# Exploring substitutions in a minibinder for ribonuclease VapC

The target, ribonuclease VapC from Chloroflexota: MNELACVDTNVFIRLFTNDDPAQTAVAHALFLEGQKGTLSFVINDLIFAEIAWVLRKPYNLSPDAIRKHLLAITNMPFIEIRAADLTVQLTDALDLHVTKNIEFTDAYIASWMLEHGISIIYTFNSKHFSRVEGIDVRIPGK

The starting 68-residue minibinder: NREERKEELRELLKALQQFPSIDPDGLKFGDNLEEAVDRTLEEVEKRGLEKEEDIIRVVMEVAKEINQ

This is the structural model for those sequences.
């Protein structure tokens, strides 16, 4: 059984864009591990929605272009998309937000991971996830 | 040895073509795949690159040149 890891929004953004060529290259290398079958990835619908938001606002992609990118994610067999459990995750996320001083969206993702027994996350921004006990933060390329 | 590395590069470029990009062509080479492989190999040898992420950065540079 290969390792199951969550993938943060910023890794997908680096895969799709060339704002940081070094990070884009390591994002490609990470997803190639998924293609090879050595890793399996999981995201929730908050991450999926955040990708759409980032492609729209900072990158000014049309809705049709956003659809193309998001559909490509759904067609990657090594990425599982799961629904979040709003009630339980929300309470735990608010507690993390306050007690660990981390952004709410990161707290929500972390609480969701813990509830689902997912301990590993790939992200280029390790600061907030590193504050959460039980989460193994991995920076692509490191 | 060189032919083996060239074949490894060809497989890498084929795999990279599946990923979307905000650039219309992305890392898709079409009929230019062998040219892209040859250019990538030459640059990788010139720079002495070994790590996959460094090689992918060269592929990204080659794609930009070929798709312009």
């Amino acid at each position: 059984m290969n390792e199951l890891a969550c993938v943060d929004t910023n890794v997908f953004i680096r895969l799709f864009t060339n704002d940081d060529p070094a990070q884009t290259a390591v994002a490609h290398a990470l997803f190639l591990e998924g293609q090879k079958g050595t890793l399996s990835f999981v995201i929730n619908d908050l991450i999926f929605a955040e990708i759409a938001w980032v492609l729209r606002k900072p990158y000014n992609l049309s809705p049709d272009a956003i659809r193309k990118h998001l559909l490509a994610i759904t067609n990657m067999p090594f990425i599982e998309i799961r629904a979040a459990d709003l009630t339980v995750q929300l309470t735990d996320a608010l507690d993390l937000h306050v007690t660990k001083n981390i952004e709410f969206t990161d707290a929500y993702i972390a609480s969701w991971m813990l509830e689902h027994g997912i301990s590993i996350i790939y992200t280029f921004n390790s600061k907030h996830f590193s504050r959460v006990e039980g989460i193994d933060v991995r920076i692509p390329g490191k | 040895n060189r032919e083996e590395r060239k074949e490894e590069l060809r497989e890498l470029l084929k795999a990279l073509q599946q990923f979307p990009s905000i650039d219309p062509d992305g890392l898709k080479f079409g009929d230019n795949l062998e040219e892209a492989v040859d250019r990538t190999l030459e640059e990788v040898e010139k720079r002495g690159l070994e790590k996959e992420e460094d090689i992918i950065r060269v592929v990204m540079e080659v794609a930009k040149e070929i798709n312009q």

The site on VapC is largely helical. The binder's third helix lies along target residues P21 to A29, its first helix reaches target H28 and Q35, and a loop carrying binder F19 to I22 meets a patch around target L15, F16 and A72.

All structures here are computed, as is every verdict on binding; nothing is measured. Each variant is built on and compared with the reference, the best design so far.

## L12E/E53K

Binder L12, in helix 1, grazes target L32, while E53, in helix 3, rests against target A25 and V26. Should L12E/E53K go into affinity maturation?

Prediction: No, it seems to undermine binding.

The variant has no reliable placement on the target. Both substitutions alter charge beside nonpolar residues, but their effects cannot be separated.

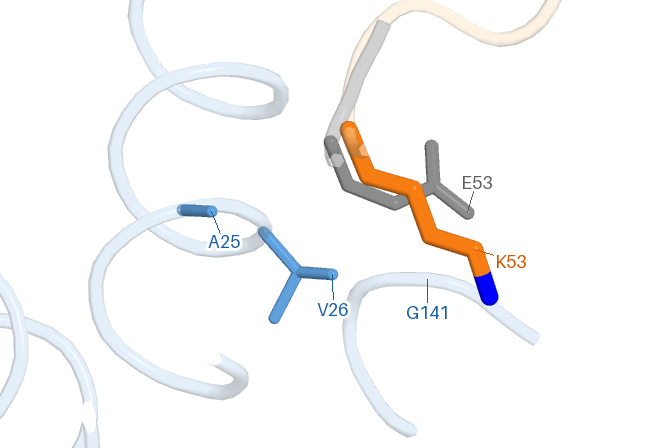
E53K near target A25, V26 and G141, with the old side chain gray, the new one orange and target residues blue. In every panel, a dashed line is a polar contact in that particular model; the text goes by what most predictions agree on, which may be fewer bonds.

## A15V/I22Y

Binder A15, in helix 1, brushes target L32 and Q35. Loop residue I22 touches target T17 and L61 and shares a backbone hydrogen bond with target F16. Does A15V/I22Y improve recognition?

Prediction: No, recognition is expected to worsen.

V15 meets both neighbors more fully, but Y22 shifts the backbone bond to target L15, and binder Q18 loses its hydrogen bond to target Q35. The bulky tyrosine may displace the loop, though valine could share the blame.

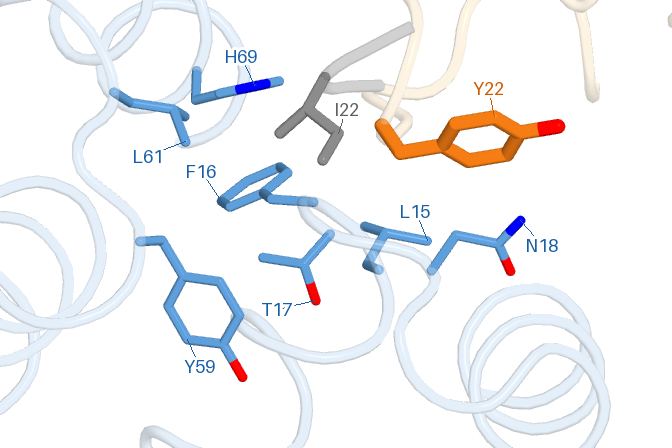
I22Y with target L15 to N18, Y59, L61 and H69.

## I56M

Binder I56, in helix 3, sits against target A25, H28 and A29. Would I56M make this a poorer binder?

Prediction: Yes, a far poorer one in the model.

No convincing complex emerges. Compact, branched isoleucine probably fits this surface better than long, flexible methionine.

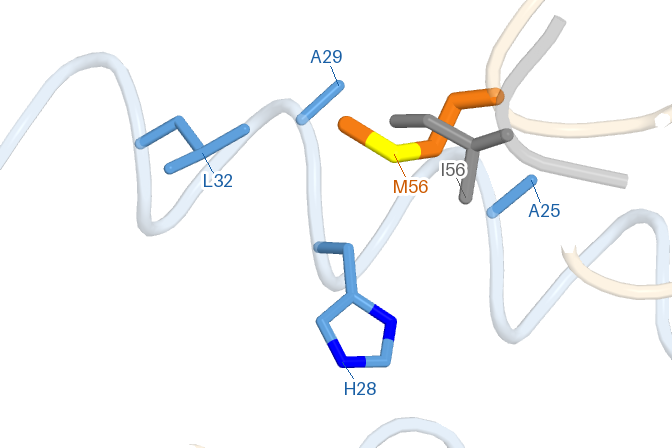
I56M with target A25, H28, A29 and L32.

## S21N

In the binder's loop, S21 makes a backbone hydrogen bond to target H69. After S21N, does binding go down?

Prediction: Yes, computed binding goes down.

N21 holds no lasting contact, and binder E53 loses touch with target A25. Asparagine may favor a different loop shape.

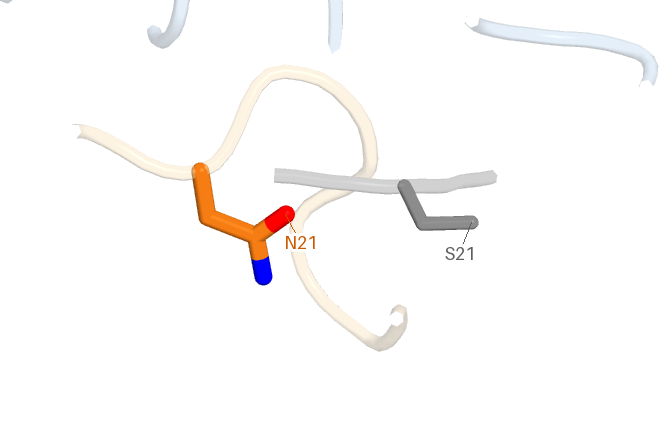
S21N, with the old binder overlaid on the new pose.

## P20S/I56M

Binder P20, in the loop, nestles against target F16, H69 and A72, and I56 covers target A25, H28 and A29. Is P20S/I56M a better binder than the reference?

Prediction: No, it is modelled as far poorer.

Its docking is uncertain. Since I56M alone is already very costly, this says little about serine.

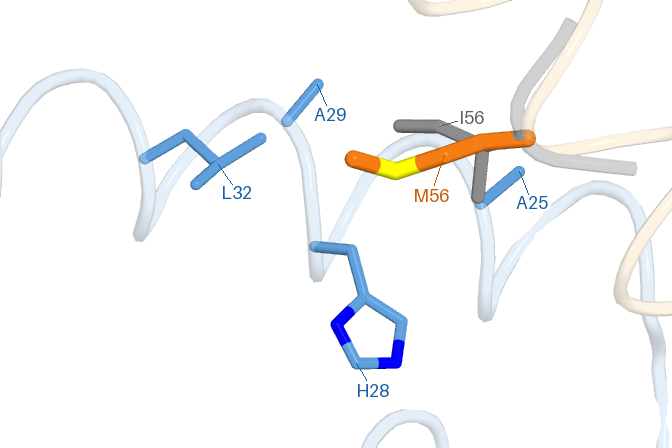
The pair's I56M substitution beside target A25, H28, A29 and L32.

## P20V

Here only binder P20 changes, at its contact with target F16, H69 and A72. If we introduce P20V, does binding drop?

Prediction: Yes, predicted binding drops sharply.

The model finds no dependable binding mode. Valine is also small and nonpolar, which suggests that proline's ring matters, perhaps by holding the loop in shape.

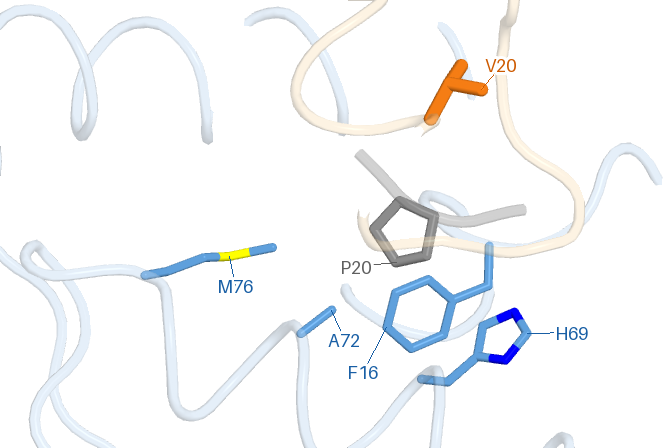
P20V laid onto the earlier pose, with target F16, H69, A72 and M76.

## P20F/I56V

This variant enlarges binder P20, next to target F16, H69 and A72, and trims binder I56, next to target A25, H28 and A29. Does P20F/I56V belong in affinity maturation?

Prediction: No, it seems to undermine binding severely.

No trustworthy pose results. Phenylalanine might crowd the loop's site, valine might leave a gap, or both.

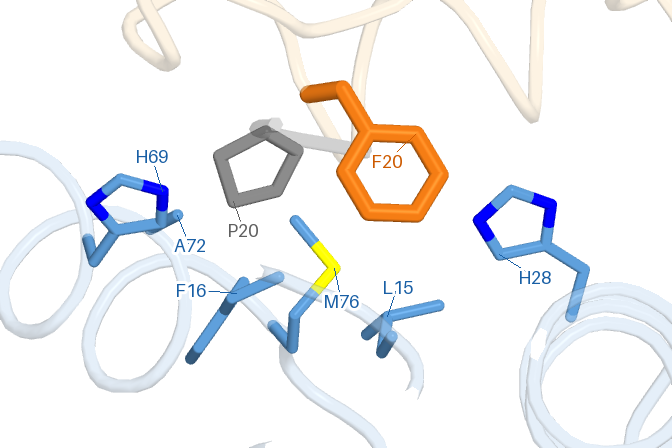
P20F among target L15, F16, H28, H69, A72 and M76.

## R57A

Binder R57, in helix 3, lies across target P21, A22 and A25. Does R57A confer better recognition?

Prediction: No, modelled recognition worsens.

The binder cannot be placed with confidence. Arginine's carbon stem probably supplies nonpolar contact that alanine is too short to provide.

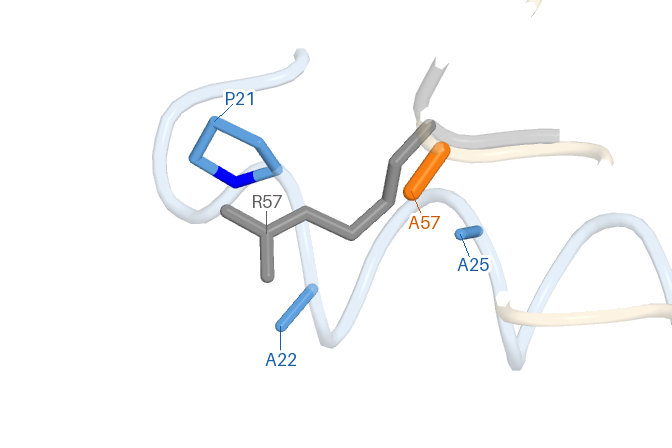
R57A with target P21, A22 and A25.

## L16E/R57K

Binder L16, in helix 1, leans on target H28, and R57 spans target P21, A22 and A25. Suppose L16E/R57K were present: would the binder be poorer?

Prediction: Yes, it is expected to be far poorer.

The complex is left unresolved. A charge in place of an interface leucine is a plausible cause, although lysine may contribute.

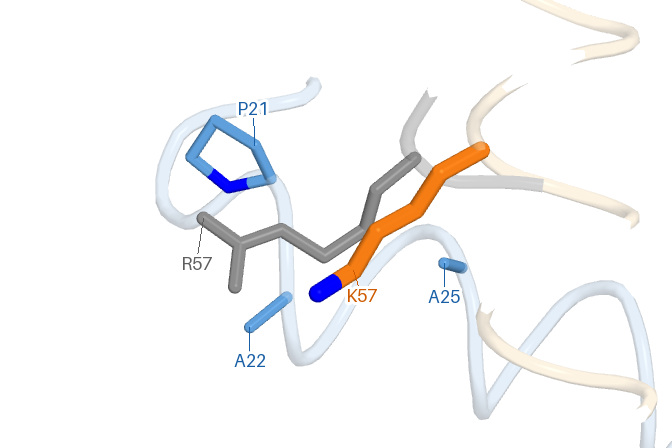
R57K beside target P21, A22 and A25.

## R57L

Leucine now replaces binder R57 over target P21, A22 and A25. Does binding fall after R57L?

Prediction: No, computed binding rises, and this variant becomes the reference.

L57 keeps target P21 and A25 but not A22, and binder E53 parts from target A25. Added contacts therefore do not explain the gain. Leucine may suit this nonpolar patch by offering more bulk than alanine without arginine's charge.

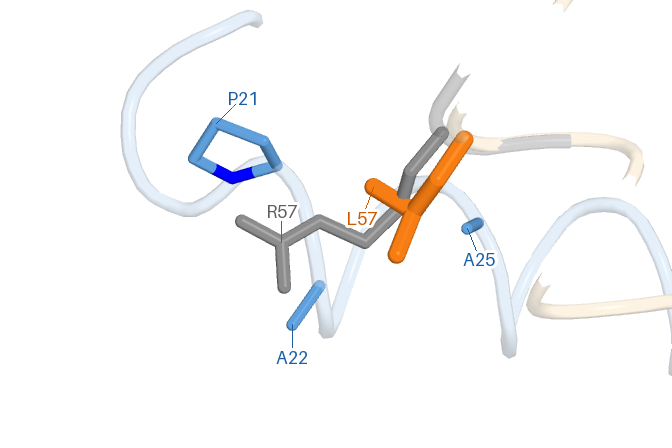
R57L with target P21, A22 and A25.

## G26L

Binder G26 is a loop residue with no persistent target contact. Is the G26L version better than the reference?

Prediction: Yes, it is modelled as the better binder, and G26L joins R57L in the reference.

L26 reaches target N18. Binder S21 now hydrogen-bonds to the backbone of target F16, and binder I22 gains target Y59. Replacing flexible glycine may settle the loop while extending the interface.

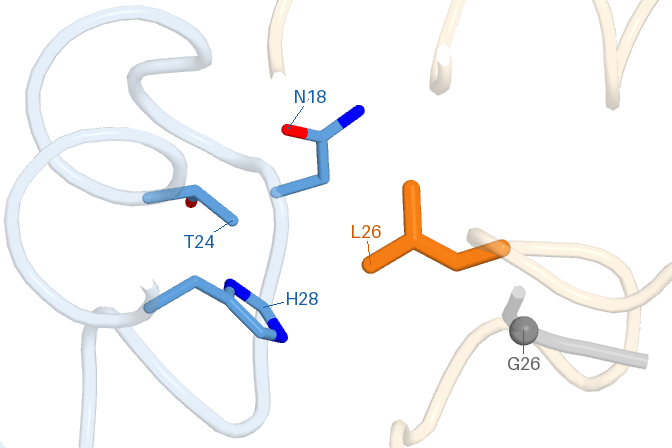
G26L with target N18, T24 and H28.

## K14R

Binder K14, in helix 1, does not steadily engage the target. If we introduce K14R, does binding go down?

Prediction: No, predicted binding holds about steady, and the reference keeps K14.

Arginine finds no stable partner either, so this swap of positive side chains probably matters little to the interface.

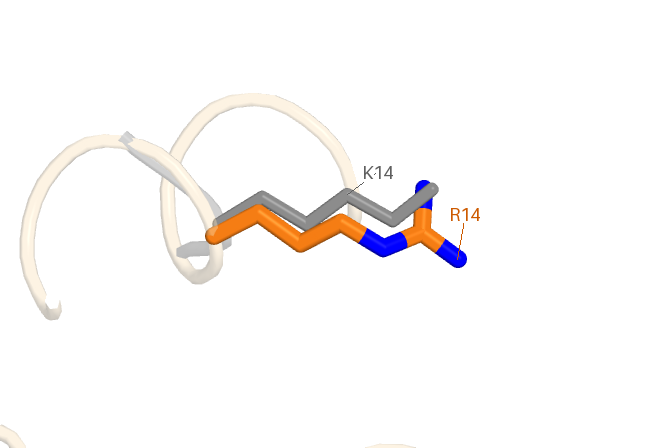
A close-up of K14R on the binder.

## F19L/M60Q

Binder F19, in the loop, is surrounded by target L15, H28, F31, L32 and M76. In helix 3, M60 covers target P21, T24 and A25. Should F19L/M60Q go into affinity maturation?

Prediction: No, it seems to weaken binding greatly.

L19 gains target Q35 but loses L15 and M76, and Q60 only skims the surface. Binder Q18 loses its bond to target Q35, and binder P20 trades target H69 for M76. Both the missing ring and the polar glutamine could loosen the fit.

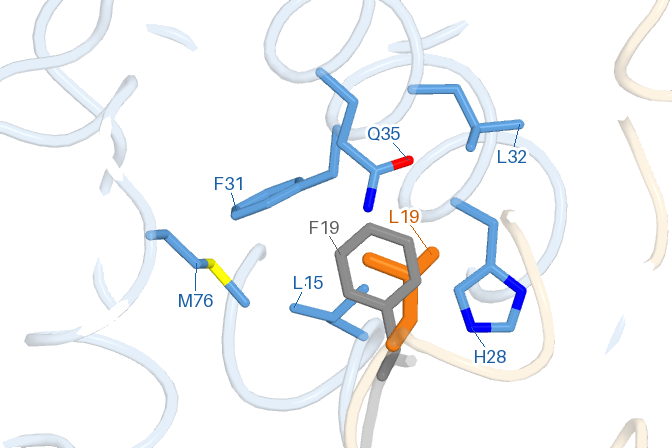
F19L among target L15, H28, F31, L32, Q35 and M76.

## I56Y

An aromatic ring replaces binder I56 against target A25, H28 and A29. Does I56Y improve recognition?

Prediction: No, computed recognition is far worse.

No credible bound arrangement appears. Tyrosine is probably too large for the space between the helices; as with methionine, shape seems to matter.

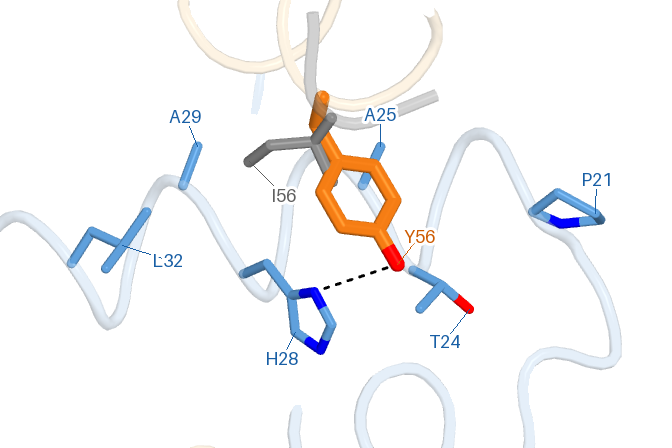
I56Y with target P21, T24, A25, H28, A29 and L32.

## L12R

Binder L12 makes only glancing contact with target L32. Would L12R leave us with a poorer binder?

Prediction: No, it is expected to be about as good, and the reference stays unchanged.

R12 rests more fully on target L32. Binder E52 meets target A29, leaving both a salt bridge with target K36 and the like charge of target E33. These changes may offset one another.

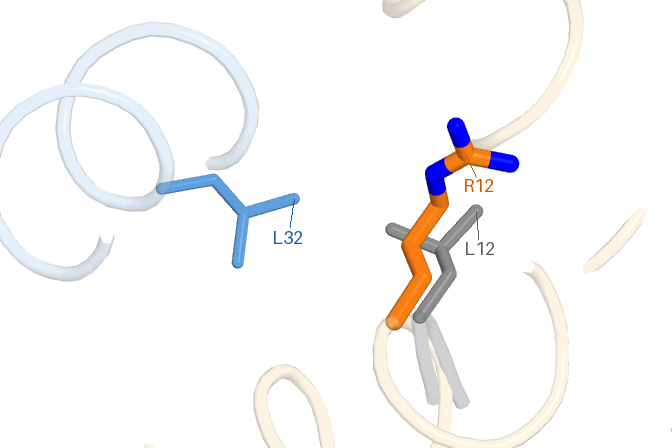
L12R beside target L32.

## S21W

In the reference, binder S21 hydrogen-bonds to the backbone of target F16. Does binding decline after S21W?

Prediction: Yes, modelled binding declines steeply.

W21 contacts target L15, F16, F31, A72 and M76 and hydrogen-bonds to target H28, while binder A15 and F19 engage target Q35. However, F19 loses target L15, and binder P20 loses target F16 and H69. Tryptophan appears to win its contacts by displacing neighbors that fit better.

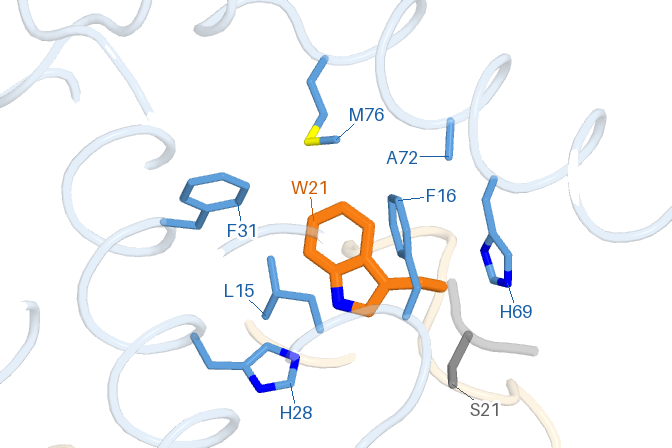
S21W near target L15, F16, H28, F31, A72 and M76, with the old binder overlaid on the new pose.

## L12M/E52V

Binder L12 brushes target L32. E52, in helix 3, forms a salt bridge with target K36 but also sits near negatively charged target E33. Is L12M/E52V better than the reference?

Prediction: Yes, it is predicted to bind better, and both substitutions enter the reference.

M12 still only grazes target L32, V52 settles against target A29, and binder F19 loses target L32. Trading charge repulsion for nonpolar contact may outweigh the lost salt bridge, but neither substitution is tested alone.

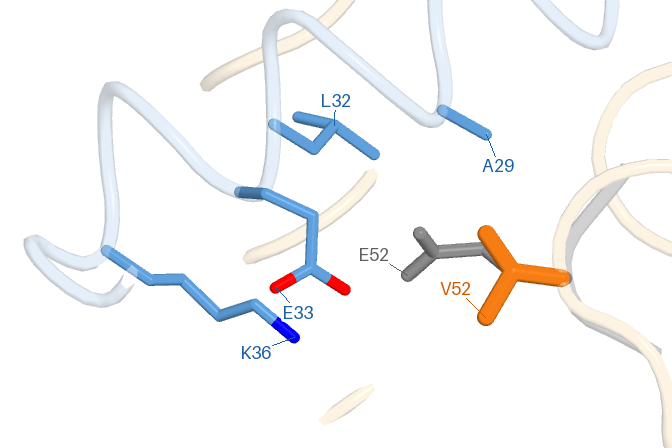
E52V with target A29, L32, E33 and K36.

## E53L

Binder E53 lies against nonpolar target A25 and V26. If we introduce E53L, does binding drop?

Prediction: Yes, computed binding drops a long way.

The pose becomes unreliable, which the contacts do not explain, since leucine looks suited to these neighbors.

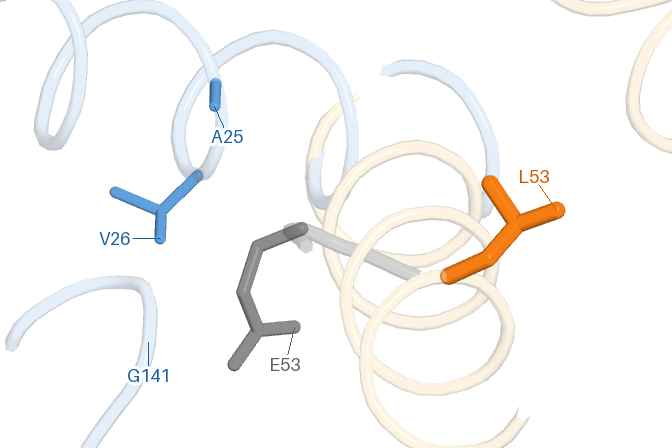
E53L laid onto the earlier pose, with target A25, V26 and G141.

## L16K/S21A

Binder L16 now touches target H28 and L32, and S21 bonds to the backbone of target F16. Should L16K/S21A go into affinity maturation?

Prediction: No, it seems to undermine binding badly.

The model settles on no clear complex. Lysine brings charge into a packed position and alanine removes a hydroxyl, so either could be responsible.

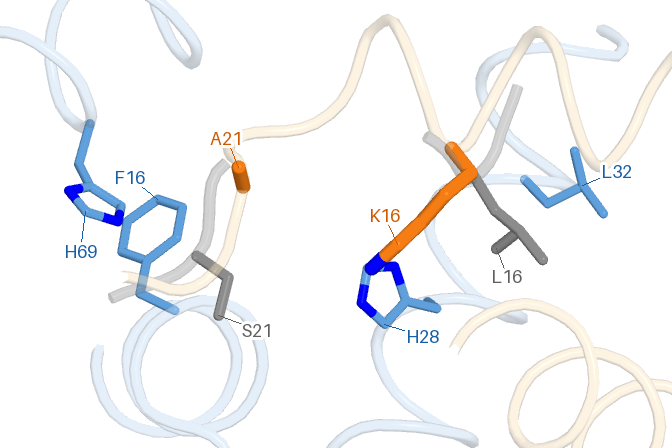
L16K/S21A with target F16, H28, L32 and H69.

## The design with L12M/G26L/E52V/R57L

The best design overall: NREERKEELREMLKALQQFPSIDPDLLKFGDNLEEAVDRTLEEVEKRGLEKVEDIILVVMEVAKEINQ

It is predicted to bind far better than the starting design, with a confidently modelled interface.

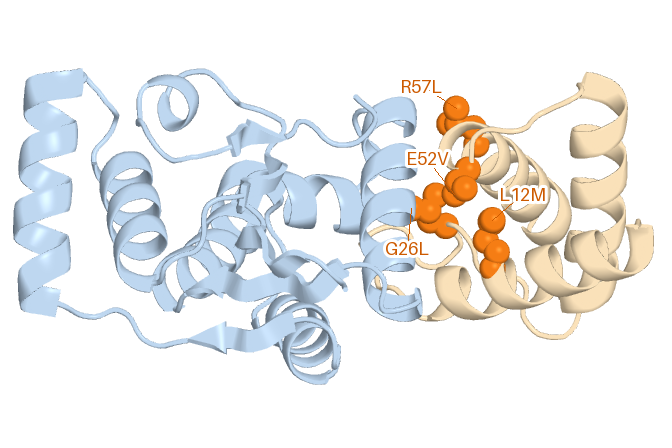
The final complex, with the target pale blue, the binder pale orange and the L12M/G26L/E52V/R57L side chains as orange spheres.

## What VapC wants from a binder

The predictions favor a precisely shaped binder loop: aromatic F19 against target L15, H28, F31 and M76, rigid P20 beside target F16, small S21 bonding to that residue's backbone, and aliphatic I22. Leucine at binder position 26 extends the interface to target N18. In helix 1, nonpolar L16 covers target H28 and L32. The evidence for L16, F19 and I22 comes only from paired substitutions.

Along binder helix 3, the predictions favor medium-sized nonpolar side chains facing target P21, A25 and A29. These are I56 and L57, with V52 and M60 supported less directly. Binder E53 is the exception and is best kept as glutamate.

The computed results argue against longer or bulkier side chains at binder positions 21 and 56, replacing P20, shrinking position 57 to alanine and, more tentatively, putting charge at 16. Positions 12 and 14 appear more forgiving. Throughout, the models favor added contacts that preserve the fit of the loop.